Designing an antibody against a HicA family toxin

The target is a HicA family toxin of a type II toxin-antitoxin system, from the Parcubacteria group. The site spans helical residues such as D75, D76 and H79, a strand carrying W41, and loops carrying R43 and G71.

Target sequence: MSSHNEIPDGITRDRFLRALKRLGWNISKIGGKGSHYMATWPRTKKSITIQYDFRKDVLRRIIKAMTTISGQTWDDVRHKY

The binder is an antibody Fv, numbered sequentially along each chain.

Starting design: VH: QVQLVQSGGGVVQPGRSLKLSCLASGYTITSYWMNWVKQRPGRGLEWIGRILPDNGETHYNQDFKDRFTISRDKSKNTLYLQMNSLRPEDTAVYYCARRRILSLGDWGQGTLVTVSS VL: DIQMTQSPSTLSASVGDRVTITCKASENIYKLVSWYQQKPGKAPKLLIYGASDLHTGVPSRFSGSGSGTDFTLTISSLQPDDFATYYCGQTYGLPYTFGQGTKVEVK

Every structure and binding outcome here comes from computation, and nothing is measured. Each variant is built on and compared with the working design, the best one so far.

1. Q: Heavy-chain S31 packs against target N5 and hydrogen bonds to it through the backbone, while light-chain G93 grazes target R43. Do S31R and G93D damage predicted binding? A: They do; it suffers, and the starting design stays. R31 keeps the N5 contacts and D93 forms a salt bridge with R43, but light-chain L94 loses its backbone hydrogen bond to that arginine. The new charge pair may not repay that loss, though neither substitution is tested alone.

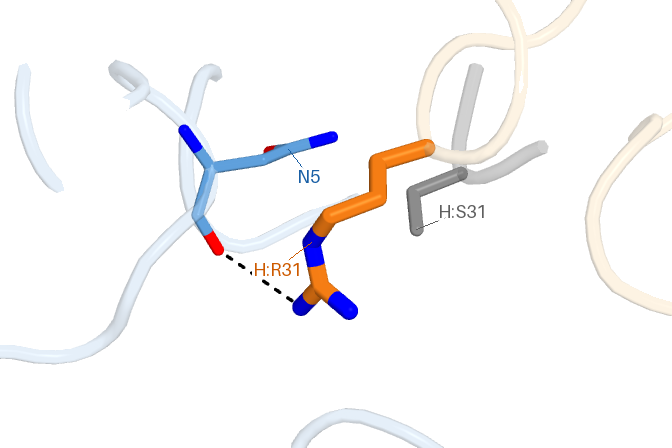
Heavy-chain S31R is shown beside target N5, with the old side chain gray, the new one orange and target residues blue. Dashes in these pictures mark polar contacts in a single prediction; the text counts only contacts that most of the models share.

2. Q: Heavy-chain S31 contacts target N5, and light-chain E27 forms a salt bridge with target R43. What is the predicted effect of S31R with E27W? A: Negative, and strongly so. No reliable pose emerges, and the pair is dropped. Tryptophan removes the only salt bridge to R43, which this design may depend on.

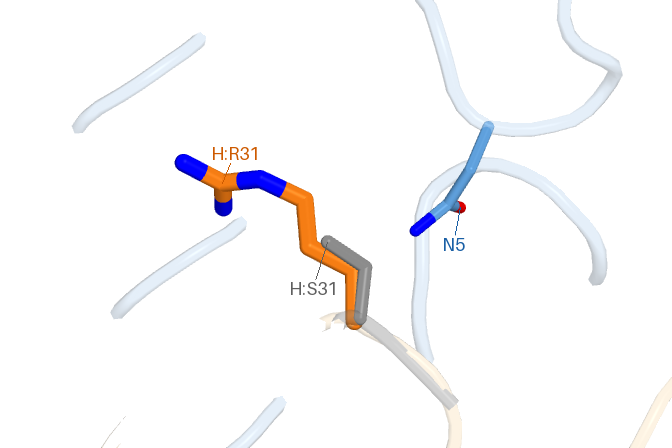
Heavy-chain S31R is shown with target N5.

3. Q: Light-chain Y30 rests on target P42, and the backbone of light-chain L94 hydrogen bonds to target R43. Is the interaction likely to be reinforced by Y30S and L94Q? A: Yes, it is predicted to be reinforced, and this becomes the working design. S30 only brushes target G24, while Q94 keeps the backbone bond. Polar glutamine may suit the charged surroundings better than leucine, but the contacts do not explain the gain.

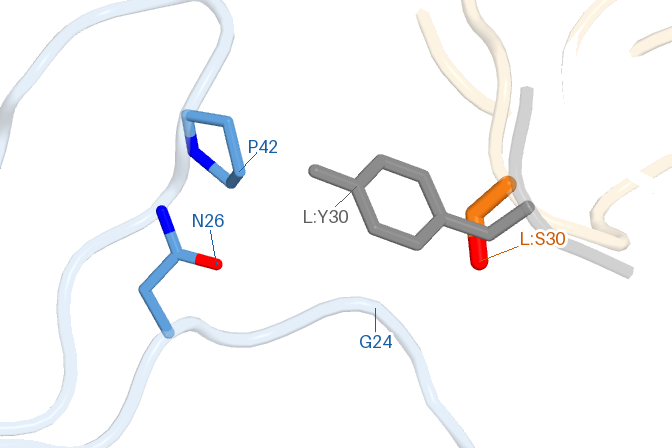
Light-chain Y30S is shown near target G24, N26 and P42.

4. Q: Light-chain L32 lies against target W41 in the starting complex, and light-chain framework residue Y49 skims target H79. Do L32F and Y49S disrupt the association? A: Yes, the prediction is severe disruption, so neither is kept. The model cannot place the antibody with confidence. Phenylalanine may crowd a space that fits leucine, or losing the tyrosine ring may leave nearby loops unsupported.

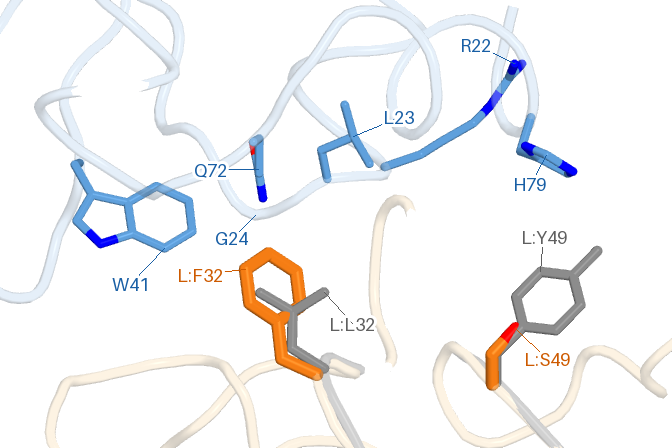
Light-chain L32F and Y49S are shown with target residues including L23, W41 and H79.

5. Q: Light-chain S30 and G93 make only glancing contact with target G24 and R43, respectively. Do S30Y and G93D strengthen the antibody's hold? A: Yes, modelled binding strengthens, and both enter the working design. The restored Y30 packs on G24. D93 packs against target W41 and R43, hydrogen bonding to the first and forming a salt bridge with the second. Light-chain Y92 gains packing and a hydrogen bond at G24, although heavy-chain R99 loses its bond to target G71 and R100 its salt bridge to target D75. Aspartate plausibly suits this spot because it can both pair with arginine and accept a hydrogen bond from tryptophan. Unlike in variant 1, it now has Q94 beside it and no heavy-chain R31.

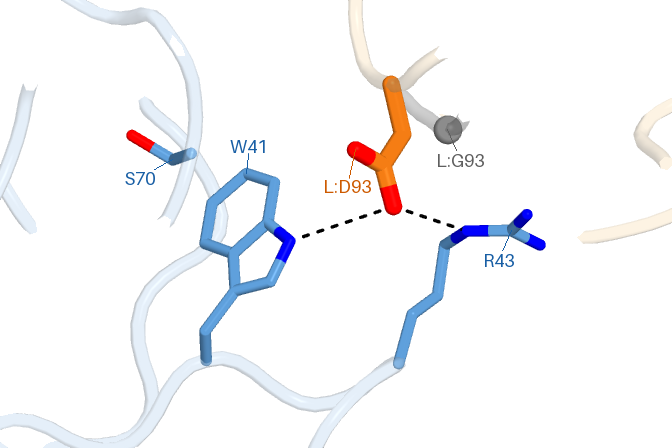
Light-chain G93D is shown with target W41, R43 and S70.

6. Q: Heavy-chain R100 now just reaches target D75. Light-chain Y92 packs against target G24, W41 and R43 and hydrogen bonds to the G24 backbone. Do R100T and Y92S damage predicted binding? A: They do; it suffers badly, and both are discarded. No dependable complex is found. Serine cannot cover the surface that the tyrosine spans, making it the likelier cause, though losing a positive charge near D75 could contribute.

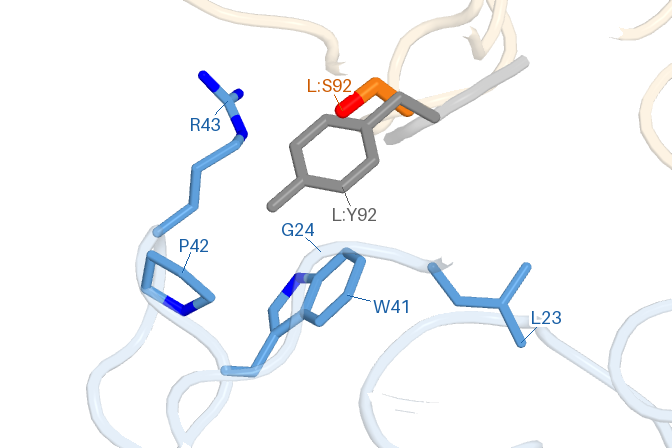
Light-chain Y92S is shown with target residues including G24, W41 and R43.

7. Q: Heavy-chain L52 lightly touches target T67, and light-chain D93 engages target W41 and R43. How do L52N and D93Y affect modelled binding? A: Negatively, by a wide margin, so the working design stands. The pose becomes uncertain. Tyrosine is bulky and uncharged, so it cannot reproduce the salt bridge, but the heavy-chain substitution may share the blame.

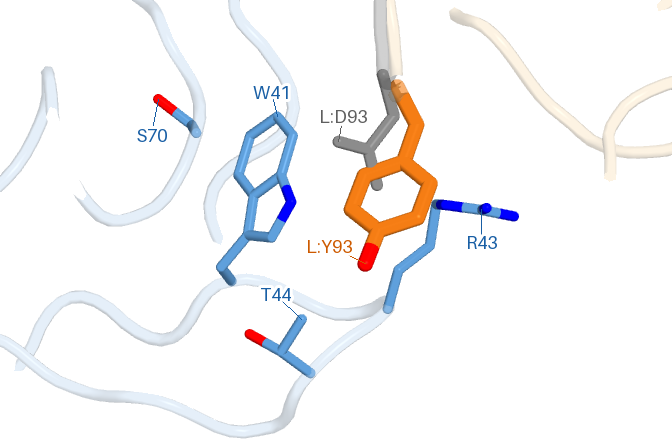
Light-chain D93Y is shown with target W41, R43, T44 and S70.

8. Q: Heavy-chain E57 grazes target T68, while light-chain D93 bonds to target W41 and R43. Are E57N and D93Y likely to reinforce the interaction? A: No, it is predicted to be greatly undermined, and neither is adopted. N57 makes no lasting contact. Y93 packs against target R43 and T44, without the salt bridge or the W41 hydrogen bond, and light-chain Y92 lets go of target G24. Both variants containing D93Y fare poorly, suggesting that ring packing cannot replace the aspartate's polar bonds.

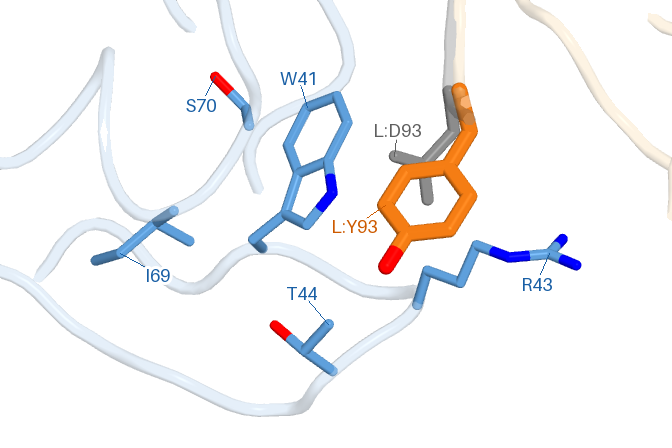
Light-chain D93Y is shown among target residues including W41, R43 and T44.

9. Q: Heavy-chain W33 packs against target T67 and G71 and hydrogen bonds to the G71 backbone. Heavy-chain R99 forms a salt bridge with target D76. Do W33Q and R99A disrupt the association? A: Yes, the model predicts major disruption, and the pair is set aside. No convincing pose remains. Glutamine lacks the broad ring that can lie against a glycine, and alanine has no charge to offer D76, so either loss could be responsible.

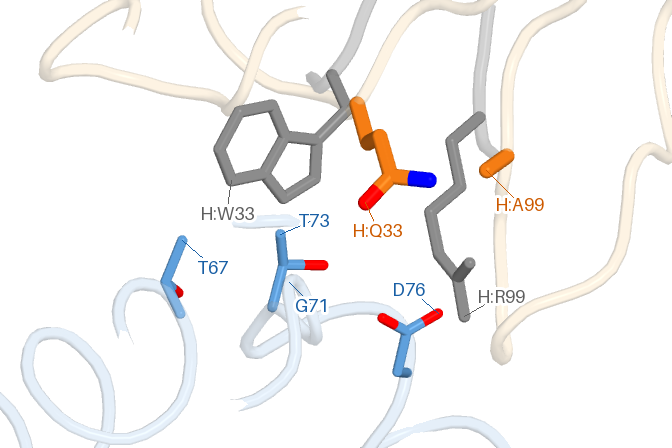
Heavy-chain W33Q and R99A are shown with target T67, G71, T73 and D76.

10. Q: Heavy-chain R99 pairs with target D76, and light-chain Y92 spans target G24, W41 and R43. Do R99G and Y92T strengthen the hold? A: No, predicted binding gets much weaker, and the working design is unchanged. The antibody's placement is again unresolved. Shortening both side chains probably removes an anchor from each chain, and glycine may also loosen the heavy-chain loop.

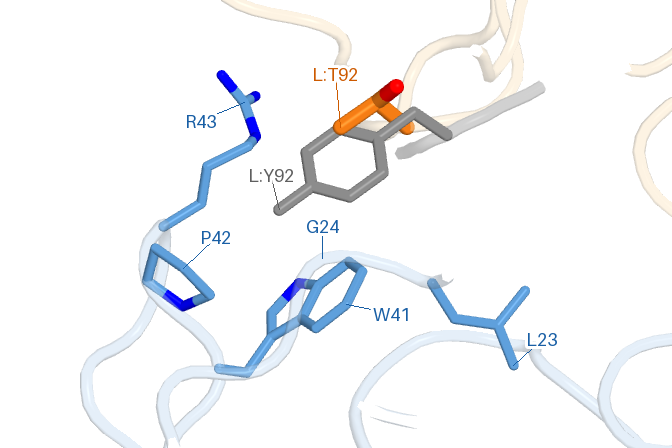
Light-chain Y92T is shown among target residues including G24, W41 and R43.

11. Q: Light-chain Y30 lies against target G24, while light-chain T91 has no consistent target contact. Do Y30G and T91V damage modelled binding? A: They do; it suffers heavily, and neither is retained. The antibody takes a different pose, with G30 brushing target E6 and V91 forming a backbone-to-backbone hydrogen bond with target D9. Serine is tolerated at position 30 in variant 3, so losing the ring is an incomplete explanation. Glycine's flexibility or the missing threonine hydroxyl may alter the loops.

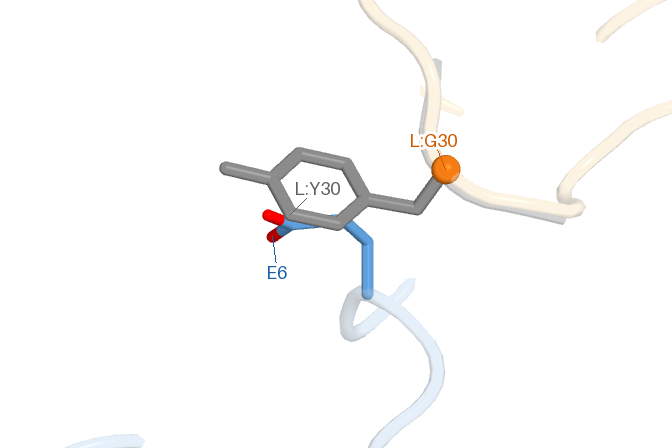
Light-chain Y30G is shown with target E6.

12. Q: Heavy-chain L102 packs against target D76 and H79, and light-chain Q94 only skims target R43. What is the expected effect of L102K with Q94Y? A: Negative, and by a lot, so both are dropped. The prediction settles on no trustworthy pose. Despite the nearby aspartate, lysine may pay a cost for burying its charge where leucine fits, and tyrosine could crowd the neighbouring D93.

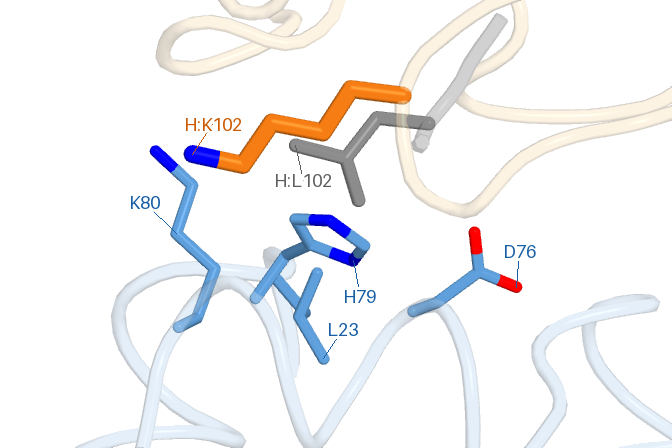
Heavy-chain L102K is shown with target L23, D76, H79 and K80.

13. Q: Heavy-chain R99 forms its salt bridge with target D76, and light-chain Y30 packs against target G24. Are R99K and Y30K likely to reinforce the interaction? A: No, it is predicted to be sharply undermined, and the working design stays. The pose changes, with K99 hydrogen bonding to the backbone of target D9 and K30 resting on target E6. Lysine keeps arginine's charge but lacks its flat, multi-donor tip. That may matter, or the added charge at position 30 may favor this other, acidic patch.

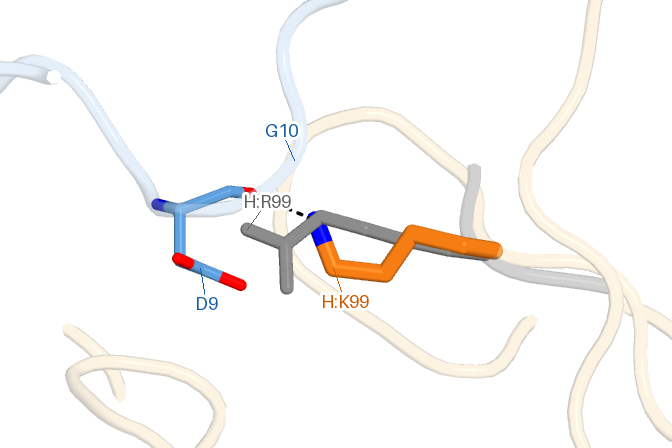
Heavy-chain R99K is shown near target D9 and G10.

14. Q: Heavy-chain S31 now hydrogen bonds to target N5 through both backbone and side chain, and light-chain E27 forms a salt bridge with target R43. Do S31R and E27W disrupt the association? A: No, predicted association is promoted, and this becomes the working design. R31 keeps the packing and backbone bond to N5, while W27 packs against R43. The same pair fares far worse in variant 2, whose only difference is the absence of light-chain D93 and Q94. With D93 supplying a salt bridge, position 27 is plausibly free to offer the arginine an aromatic face.

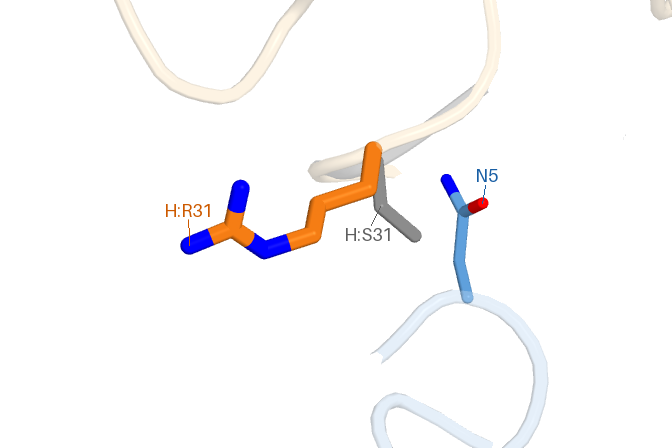
Heavy-chain S31R is shown beside target N5.

15. Q: Heavy-chain I29 makes no regular target contact, while heavy-chain L102 packs against target D76 and hydrogen bonds to it through the backbone. Do I29V and L102Q strengthen the hold? A: No, computed binding gets far weaker, and neither is kept. V29 remains out of contact. Q102 keeps the D76 contacts, packs against target L23 and hydrogen bonds to target Q72. Heavy-chain R99 and R100 regain their bonds to target G71 and D75, but heavy-chain Y32 loses target D75 and E57 loses target T68. The contacts alone do not explain so large a drop. Burying a polar amide may be costly, or valine may support its loop less well.

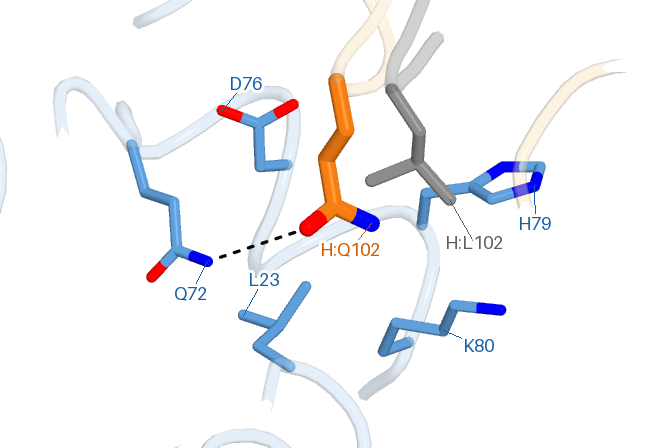
Heavy-chain L102Q is shown with target residues including L23, Q72 and D76.

The best design overall is variant 14, carrying heavy-chain S31R and light-chain E27W, G93D and L94Q. Its predicted binding is far better than the starting design's, and its interface is modelled with confidence.

Final design: VH: QVQLVQSGGGVVQPGRSLKLSCLASGYTITRYWMNWVKQRPGRGLEWIGRILPDNGETHYNQDFKDRFTISRDKSKNTLYLQMNSLRPEDTAVYYCARRRILSLGDWGQGTLVTVSS VL: DIQMTQSPSTLSASVGDRVTITCKASWNIYKLVSWYQQKPGKAPKLLIYGASDLHTGVPSRFSGSGSGTDFTLTISSLQPDDFATYYCGQTYDQPYTFGQGTKVEVK

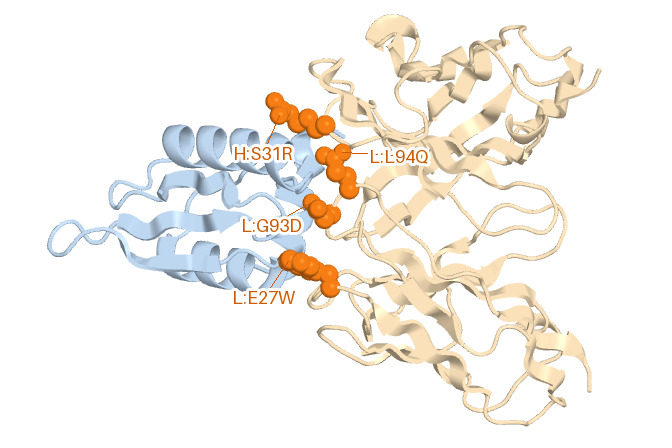
The whole final complex is shown with the target pale blue, the binder pale orange and the side chains that differ from the start as orange spheres.

What does this target want from a binder? Around target W41 and R43, the predictions favor a small acidic side chain at light-chain 93, with glutamine at 94 and tyrosine at 92 reaching across to target G24. In that setting, tryptophan at light-chain 27 is favored together with arginine at heavy-chain 31. Light-chain Y30 and L32 complete this side, against target G24 and L23.

On the heavy chain, the predictions favor keeping the broad W33 ring against target T67 and G71, arginine at 99 for target D76, and nonpolar leucine at 102, whose backbone also bonds to D76.

They argue against leaving R43 without an acidic partner, shrinking light-chain Y92, replacing heavy-chain R99, or putting a polar or charged side chain at heavy-chain 102. Because every variant changes two residues, these preferences are inferences, and a substitution's predicted value can depend on what surrounds it.